Target: 4'-phosphopantetheinyl transferase domain-containing protein, from Agaricomycetes: MAILGIGVDLVNIPRITALLSRRDSQRFASRILSPDELALWQSIPLNRRVQFLAVRWGVKEAAYKAMFPVVRPTWKDLTYHGAKVADDGQWLKPSLTYRPPASSIPVIGRIHVSVSHDADYVYASVLVDGYS
Starting binder, a nanobody, numbered sequentially along its chain: QVQLQESGGGLVQPGGSLRLSCAASGSIQGFNNMGWYRQAPGKQREQVATIGSNGETIYADSVKGRFTISRDNAKNTVYLQMNSLKPEDTAVYYCNAFSITSGDGEIVSWGQGTQVTVSS

Co-folded model of the target and the binder:
């Protein structure tokens, strides 16, 4: 099994804050977030929304770098899920789902994602398997 | 899994007051933010007020000075005191609880909602 690509991105959270303060935050978030992500973003406290967006920004930038030039995903083609507990009590790892709008032959394998943050920064790493 | 029960809604005259309550039960460990949202017919749900475990509060501009959120940690209950009510405050009010897992998973739990109607 070959690796298609690896991408990383480092996001300065205050820079995202500045972008949101200069714009209609709802409109700006809707450009970055998939429909499922936007619904969740609207359901969380206002003071948590900037980090939510910074994480998805970083993950999607890293994903693009990992998939380019074979695949050129748009912001809304990608949905990030943080780690959570499933109904049966098992931990689910963070995941990234790629759903392009047009029908296509699958050209990539599994997508692996990891996120860390400390102080003002979010670090996102995405690794994409080759299709086999 | 956390379960949320709202109470205190009803019909009130303009200028009146109501106090909403949201009792949390079940697996509430790790839920550190609770809040009130509202949705009027034909409108999107909007955040009204939130309160963190440290007591930090955030209010929508439309309710500042009229509404007060508070929590009783011993009862795992959050309150919304609504004063000087206006017809435009008419909506279904929802409580929610929010937490972030160690892996940055966002967990949101919603109550079923309680109707607040302000009319003369």
């Amino acid at each position: 099994m070959a690796i298609l690509g690896i991408g990383v991105d480092l996001v300065n959270i205050p820079r995202i804050t500045a972008l949101l303060s200069r714009r209609d935050s709802q409109r700006f978030a809707s450009r970055i977030l998939s429909p499922d992500e936007l619904a969740l973003w609207q359901s969380i406290p206002l003071n948590r929304r900037v980090q939510f967006l910074a994480v998805r920004w970083g993950v999607k930038e890293a994903a693009y770098k990992a998939m380019f030039p074979v695949v050129r995903p748009t912001w809304k083609d990608l949905t990030y899920h943080g780690a959570k507990v499933a109904d049966d009590g098992q931990w689910l790892k963070p995941s990234l789902t790629y759903r392009p709008p047009a029908s296509s032959i699958p050209v990539i394998g599994r997508i692996h994602v990891s996120v860390s943050h400390d102080a003002d920064y979010v670090y996102a790493s995405v690794l994409v398997d080759g299709y086999s | 899994q956390v379960q949320l029960q709202e109470s205190g809604g009803g019909l009130v005259q303009p200028g009146g007051s109501l106090r909403l309550s949201c009792a949390a039960s079940g697996s509430i460990q790790g839920f550190n933010n609770m809040g009130w949202y509202r949705q009027a017919p034909g409108k999107q749900r909007e955040q009204v007020a939130t309160i963190g475990s440290n007591g930090e509060t955030i209010y929508a501009d439309s309710v500042k000075g009229r509404f007060t959120i508070s929590r009783d940690n011993a009862k795992n209950t959050v309150y919304l005191q609504m004063n000087s009510l206006k017809p435009e405050d008419t909506a279904v009010y929802y409580c929610n609880a929010f937490s972030i897992t160690s892996g940055d998973g966002e967990i949101v739990s919603w109550g079923q909602g309680t109707q607040v109607t302000v009319s003369s």
The structures and the changes in binding described here are what a computational model predicts; none of them was measured.

Q: The starting design is the first incumbent, the design each candidate must beat. Binder residues Gly105 and Val108 both sit in CDR3. Gly105 pairs backbone to backbone with the target's Ala83, and Val108 packs against the target's Leu40 and Ser43. Hypothetically, would Gly105 to Met together with Val108 to Leu make this binder worse at binding the target or better?
A: Far worse, the model predicts, so the incumbent stays. Neither new side chain gets a reliable placement. Both replacements add bulk, which this close-fitting stretch may not have room for, but the pair can't be separated.

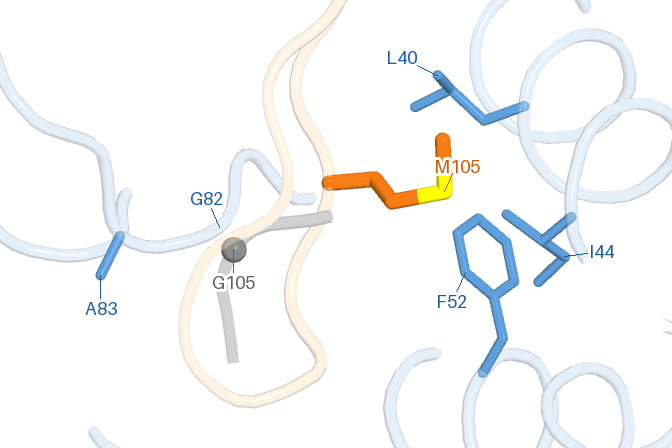
Binder replacement Gly105 to Met in orange, with the old residue in gray and target residues including Leu40, Phe52 and Ala83 in blue. In every panel, a dashed line is a polar contact in that particular model; the description keeps to bonds found in a majority of the models.

Q: Thr101, also in CDR3, uses its side chain to hydrogen-bond the backbone of the target's Ala83, the same residue that Gly105 pairs with. Good or bad for binding, as predicted: Thr101 to Trp with Gly105 to Trp?
A: Bad, and by a wide margin; the incumbent stays. The model can't settle where either tryptophan goes. Two very large side chains replace two small residues, so crowding is a plausible cause, though the blame can't be divided.

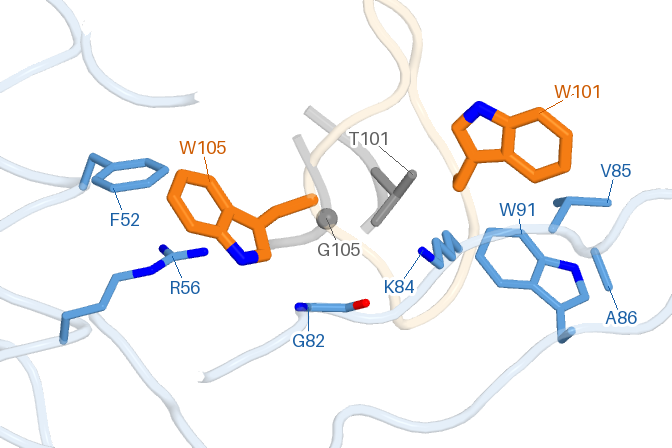
Binder replacements Thr101 to Trp and Gly105 to Trp, laid onto the earlier design's pose near target residues Phe52, Arg56 and Trp91.

Q: Asn33 in CDR1 packs against the target's Pro45. Is predicted binding impaired by Asn33 to Leu?
A: Yes, severely impaired, and the incumbent stays. No dependable position emerges for Leu33. Leucine could in principle pack on a proline too, so the listed contact doesn't explain the result; losing a polar side chain here may matter.

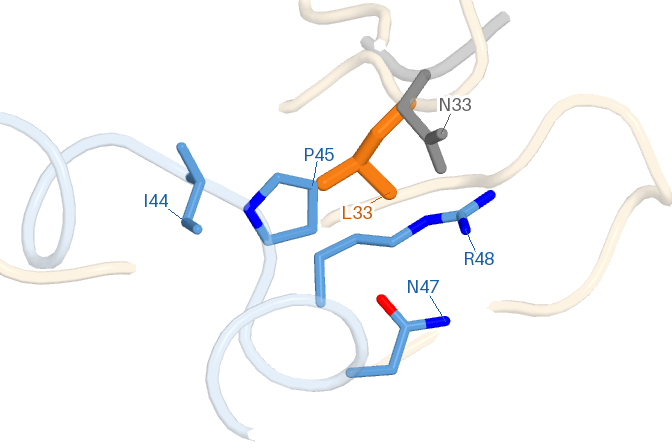
Binder replacement Asn33 to Leu, laid onto the earlier design's pose near target residues Ile44, Pro45, Asn47 and Arg48.

Q: Gly52 in CDR2 makes no lasting contact with the target. State whether Gly52 to Glu is predicted to be favourable or unfavourable for binding.
A: Favourable. This candidate becomes the incumbent, so Glu52 is carried forward. In the model Glu52 forms a salt bridge with the target's Arg48 and a hydrogen bond with its Asn47, while binder Tyr37 gives up a hydrogen bond to the backbone of Ile44. The likely gain is a negative charge placed beside a positive one.

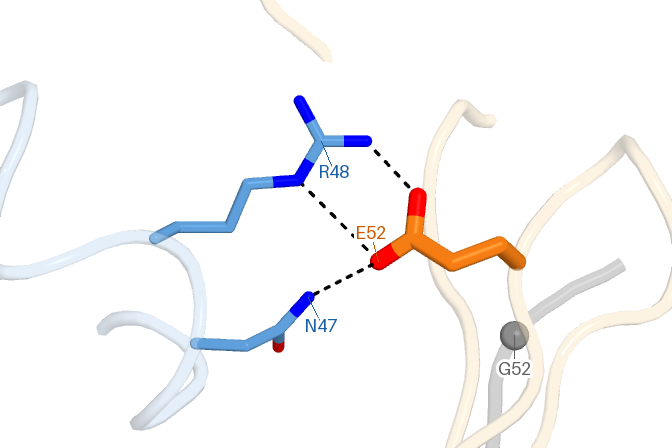
Binder replacement Gly52 to Glu beside target residues Asn47 and Arg48.

Q: In CDR3, the backbone of Gly103 hydrogen-bonds the target's Tyr80, and Gly105 now rests only lightly against Gly82 and Ala83. Hypothetically, would Gly103 to Ile plus Gly105 to Phe make this binder worse at binding the target or better?
A: Much worse, by the model's estimate; the incumbent stays. Neither new residue finds a trustworthy position. Two bulky side chains at once may be more than this part of the loop can take, but the result doesn't show which one does the harm.

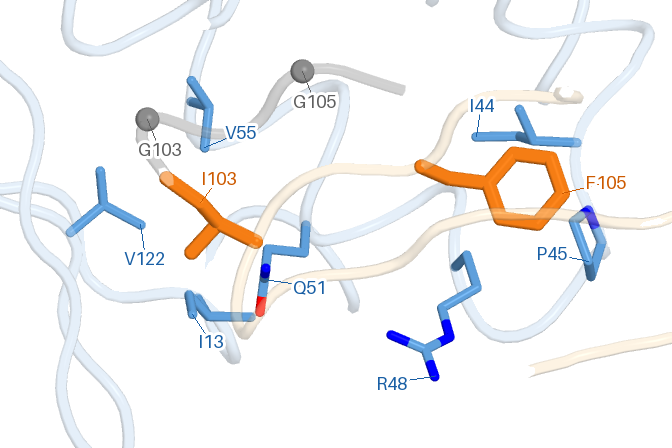
Binder replacements Gly103 to Ile and Gly105 to Phe, laid onto the earlier design's pose near target residues Ile44, Arg48 and Val55.

Q: Glu106 in CDR3 packs on the target's Leu40 and Phe52 and forms a salt bridge with Arg56. Good or bad for predicted binding: Glu106 to Asp?
A: Bad, strongly so, and the incumbent stays. The model gives no firm placement for Asp106. The charge is unchanged but the side chain is shorter, so reach is the probable problem.

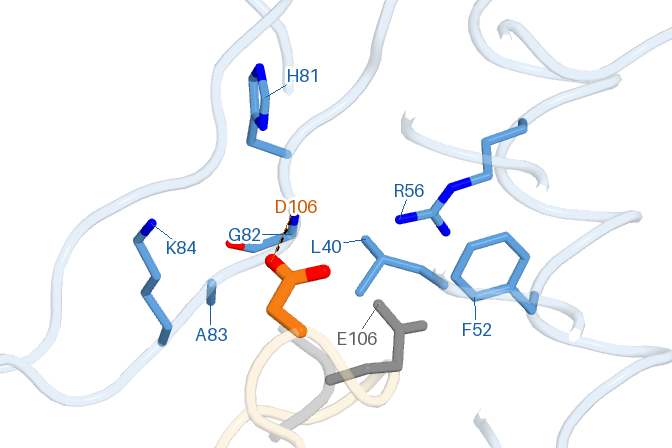
Binder replacement Glu106 to Asp near target residues Leu40, Phe52 and Arg56.

Q: Ser102 in CDR3 has no steady contact with the target, and its neighbour Gly103 offers only its backbone hydrogen bond to Tyr80. Is predicted binding impaired by Ser102 to Pro with Gly103 to Tyr?
A: Not at all; it's enhanced. Pro102 and Tyr103 join the incumbent. Pro102 pairs backbone to backbone with Ala83 and packs on Trp91; Tyr103 keeps the bond to Tyr80 and packs on Pro94. Binder Asp104 also gains a hydrogen bond to Gln51. The extra nonpolar and aromatic surface probably helps, though the two shares are unknown.

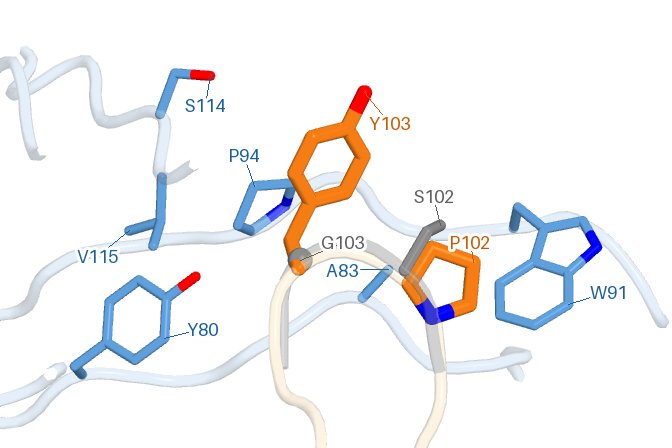
Binder replacements Ser102 to Pro and Gly103 to Tyr near target residues Tyr80, Ala83, Trp91 and Pro94.

Q: Ile100 in CDR3 lies lightly against the target's Arg48 and Gln51. Asp104 hydrogen-bonds Gln51 and His117 and packs on Val55. State whether Ile100 to Met with Asp104 to Gly is predicted to be favourable or unfavourable for binding.
A: Unfavourable, and heavily; the incumbent stays. Met100 grazes Gln51, and Gly104 grazes Tyr80. Thr101 and Pro102 lose their bonds to Ala83, and Tyr103 shifts its packing from Pro94 to Trp91. Glycine has no side chain to replace aspartate's polar contacts, a likely part of the loss.

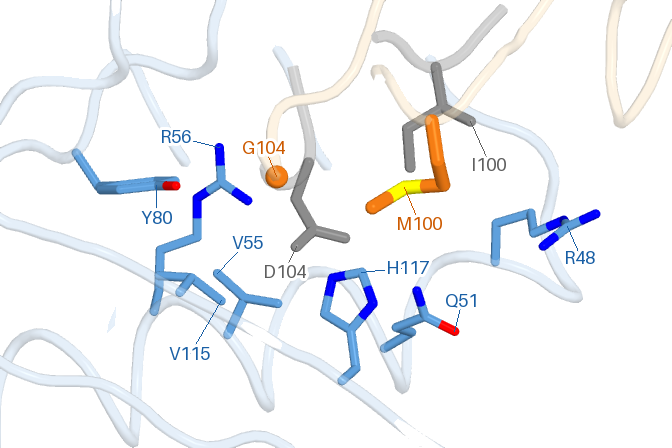
Binder replacements Ile100 to Met and Asp104 to Gly near target residues Gln51, Val55 and His117.

Q: Now the first of those replacements stands alone, with Ile100 still touching Arg48 and Gln51 only lightly. Hypothetically, would Ile100 to Met make this binder worse at binding the target or better?
A: Worse, the model expects, though not drastically, and the incumbent stays. Met100 holds no steady contact. Backbone pairing with Ala83 passes from Pro102 to Tyr103, which also packs there but loses its bond to Tyr80, and Asp104 loses Gln51. Methionine's greater flexibility may be to blame. The steeper fall in the previous pair suggests Gly104 adds harm of its own.

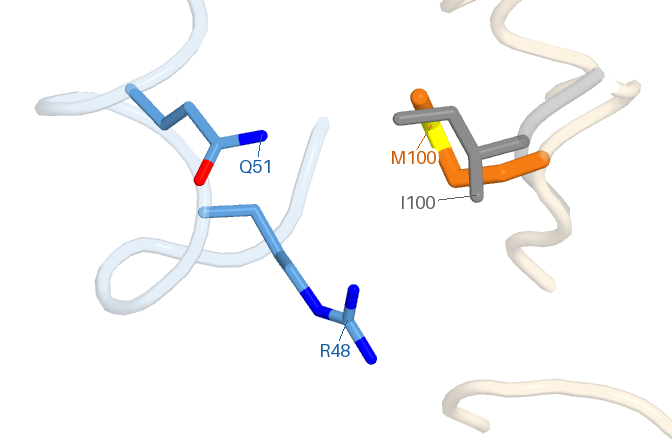
Binder replacement Ile100 to Met beside target residues Arg48 and Gln51.

Q: Asp104 bonds to Gln51 and His117 and packs on Val55, while Glu106 packs on Leu40 and Phe52 and pairs with Arg56. Good or bad for predicted binding: Asp104 to Tyr with Glu106 to Trp?
A: Neither good nor bad; the incumbent stays. Tyr104 packs broadly, from Gln51 and Val55 to Val115, Ser116 and His117, and hydrogen-bonds His117. Trp106 packs on Leu40, Ile44, Arg48 and Phe52 without the salt bridge. Aromatic packing may roughly repay the lost charged contacts.

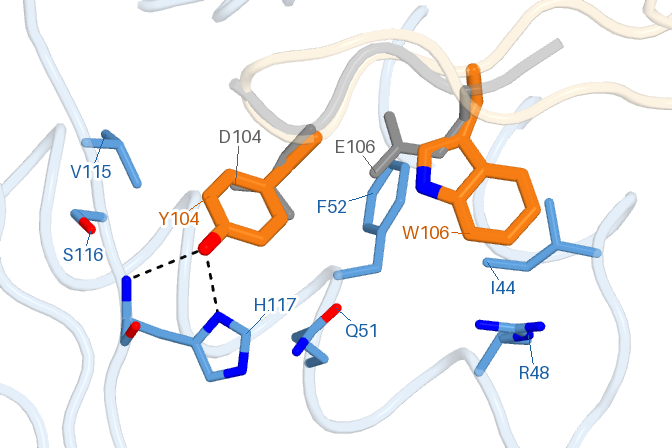
Binder replacements Asp104 to Tyr and Glu106 to Trp near target residues Ile44, Phe52, Val115 and His117.

Q: Ile100, with its light touch on Arg48 and Gln51, is changed again, this time alongside Glu106, which contacts Leu40, Phe52 and Arg56. Is predicted binding impaired by Ile100 to Met with Glu106 to Asp?
A: Yes, badly impaired, and the incumbent stays. Met100 only brushes Arg48. Asp106 still packs on Leu40 and Phe52 but has no salt bridge with Arg56, consistent with a side chain that is too short. The drop is larger than for Met100 alone, so Asp106 seems costly here too.

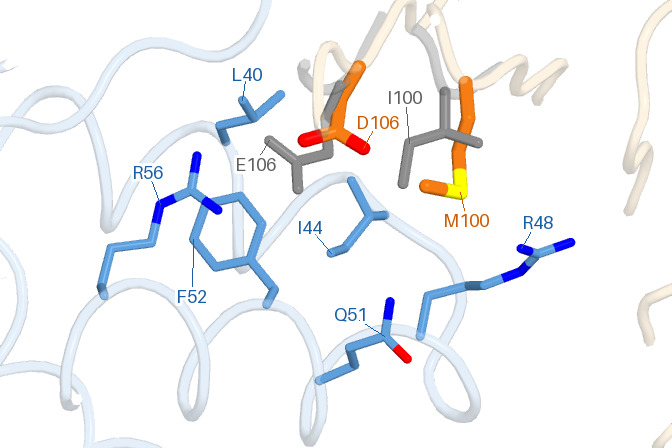
Binder replacements Ile100 to Met and Glu106 to Asp near target residues Leu40, Arg48, Phe52 and Arg56.

Q: Phe98 in CDR3 packs on the target's Ile44, Pro45 and Arg48; Glu106 has its packing on Leu40 and Phe52 and its salt bridge with Arg56. State whether Phe98 to Tyr with Glu106 to Tyr is predicted to be favourable or unfavourable for binding.
A: Favourable. Tyr98 and Tyr106 enter the incumbent. Tyr98 packs on Pro45 alone, and Tyr106 packs on Ile44 and Phe52 without the salt bridge. Tyr37 gains side-chain hydrogen bonds to the backbone of Ser43 and Ile44, while Asn33 leaves Pro45 and Glu52 loses Asn47. An aromatic ring at 106 may suit its nonpolar neighbours, but the pair shares the credit.

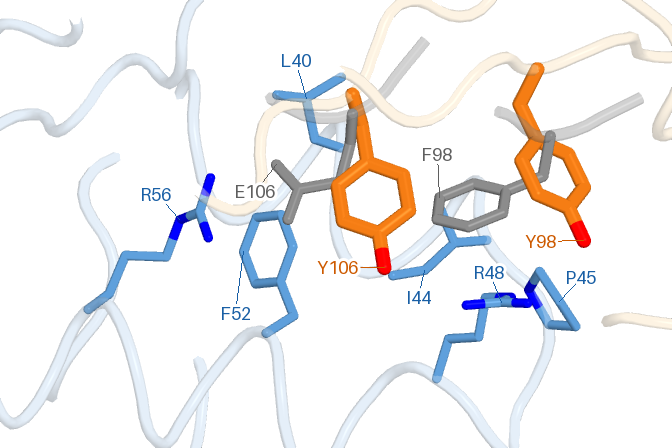
Binder replacements Phe98 to Tyr and Glu106 to Tyr near target residues Ile44, Pro45, Phe52 and Arg56.

Q: Tyr98 packs on Pro45. Asp104 hydrogen-bonds Gln51 and His117, packs on Val55, and bonds Arg56 through its backbone. Hypothetically, would Tyr98 to Leu with Asp104 to Gly make this binder worse at binding the target or better?
A: Far worse, according to the model; the incumbent stays. Leu98 packs on Pro45 and Arg48, but Gly104 keeps only the backbone bond to Arg56. The whole binder shifts, and Tyr37 loses its contacts with Ser43 and Ile44. Losing aspartate's side chain is a likely factor, though Leu98 may contribute.

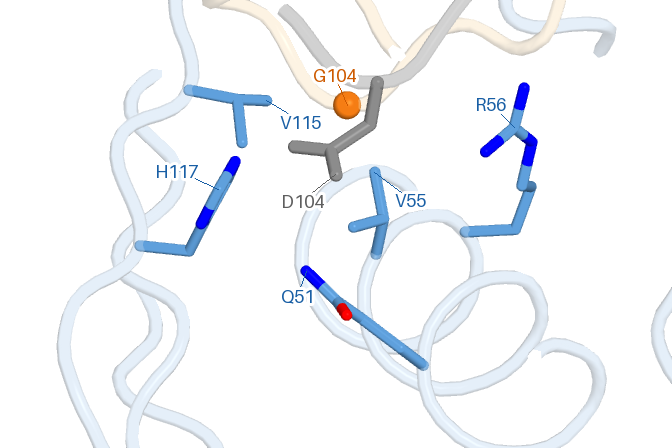
Binder replacement Asp104 to Gly near target residues Gln51, Val55, Arg56 and His117.

Q: Asn96, at the start of CDR3, hydrogen-bonds the backbone of the target's Ser43 through its side chain. Good or bad for predicted binding: Asn96 to Leu?
A: Bad, by a large margin, and the incumbent stays. Leu96 packs on Ser43, but its nonpolar side chain can't make the hydrogen bond, which probably accounts for the loss.

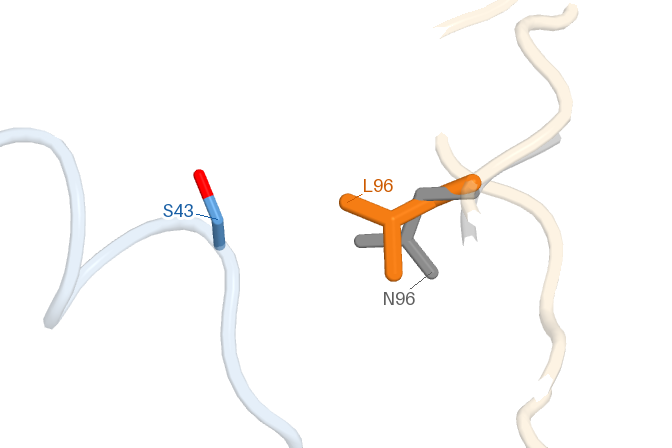
Binder replacement Asn96 to Leu beside target residue Ser43.

Q: The same Asn96, with the same bond to Ser43, is now swapped for a larger residue that has a polar group. Is predicted binding impaired by Asn96 to Tyr?
A: Yes, severely, and the incumbent stays. Tyr96 only skims Ser43 and Pro45 and doesn't restore the hydrogen bond, while Val108 loses its packing on Leu40. Tyrosine is probably too big for this spot.

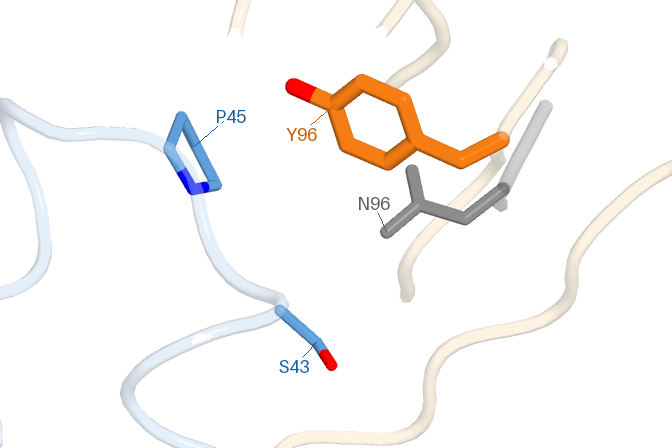
Binder replacement Asn96 to Tyr beside target residues Ser43 and Pro45.

Q: Pro102 pairs with Ala83 through its backbone and packs on Ala83 and Trp91. Tyr103 bonds Tyr80 through its backbone and packs on Pro94 and Val115. State whether Pro102 to Leu with Tyr103 to Asp is predicted to be favourable or unfavourable for binding.
A: Unfavourable, and the incumbent stays. Both backbone bonds survive, but Leu102 no longer packs on Ala83, nor Asp103 on Val115. A small charged residue probably suits this largely nonpolar patch less well than tyrosine, though leucine's share is unknown.

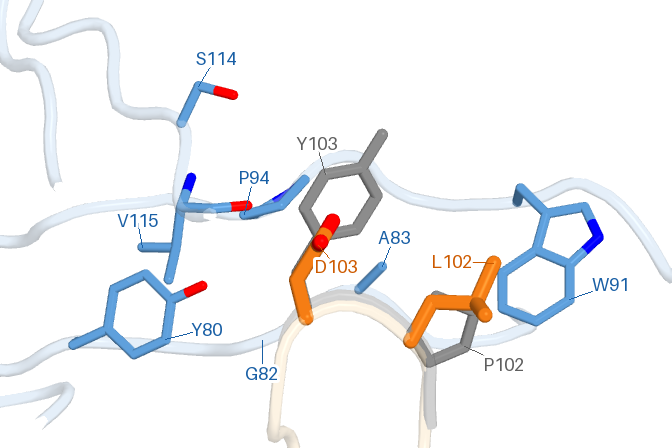
Binder replacements Pro102 to Leu and Tyr103 to Asp near target residues Ala83, Trp91, Pro94 and Val115.

The overall best is the incumbent carrying Glu52, Tyr98, Pro102, Tyr103 and Tyr106, predicted to bind far better than the starting design: QVQLQESGGGLVQPGGSLRLSCAASGSIQGFNNMGWYRQAPGKQREQVATIESNGETIYADSVKGRFTISRDNAKNTVYLQMNSLKPEDTAVYYCNAYSITPYDGYIVSWGQGTQVTVSS

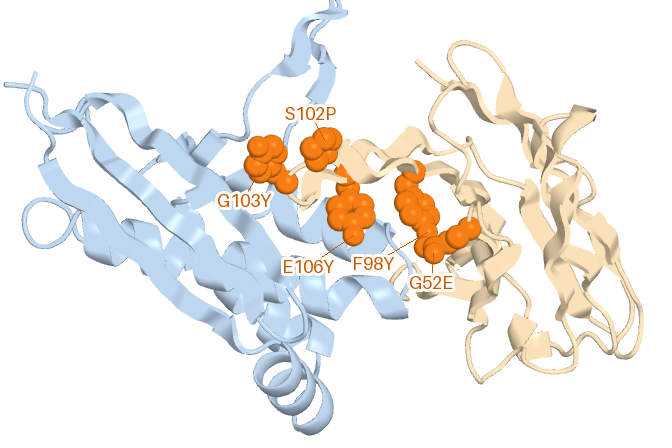
The whole final complex, with the target pale blue, the binder pale orange and the side chains that differ from the start shown as orange spheres.

What the predictions favor for this target is a CDR3 that combines polar anchors with nonpolar packing. Position 96 wants asparagine, bonded to the backbone of Ser43; leucine and tyrosine both fail there. Position 104 does well with aspartate, which reaches Gln51 and His117. Tyrosine is tolerated there in one pair, while glycine appears only in pairs that fall far behind. At 106, a side chain long enough to pack on Phe52 matters more than charge: tyrosine does well in its pair, and aspartate fails both times. Proline at 102 and tyrosine at 103 suit the surface around Trp91 and Pro94, though they were only tested together. Isoleucine at 100 is better left alone.

Outside CDR3, glutamate at 52 answers Arg48, and asparagine at 33 is worth keeping even though its contact with Pro45 comes and goes. The main thing to avoid is bulk at 105, where methionine, tryptophan and phenylalanine all appear in failed pairs; none was tried alone, so that lesson stays provisional.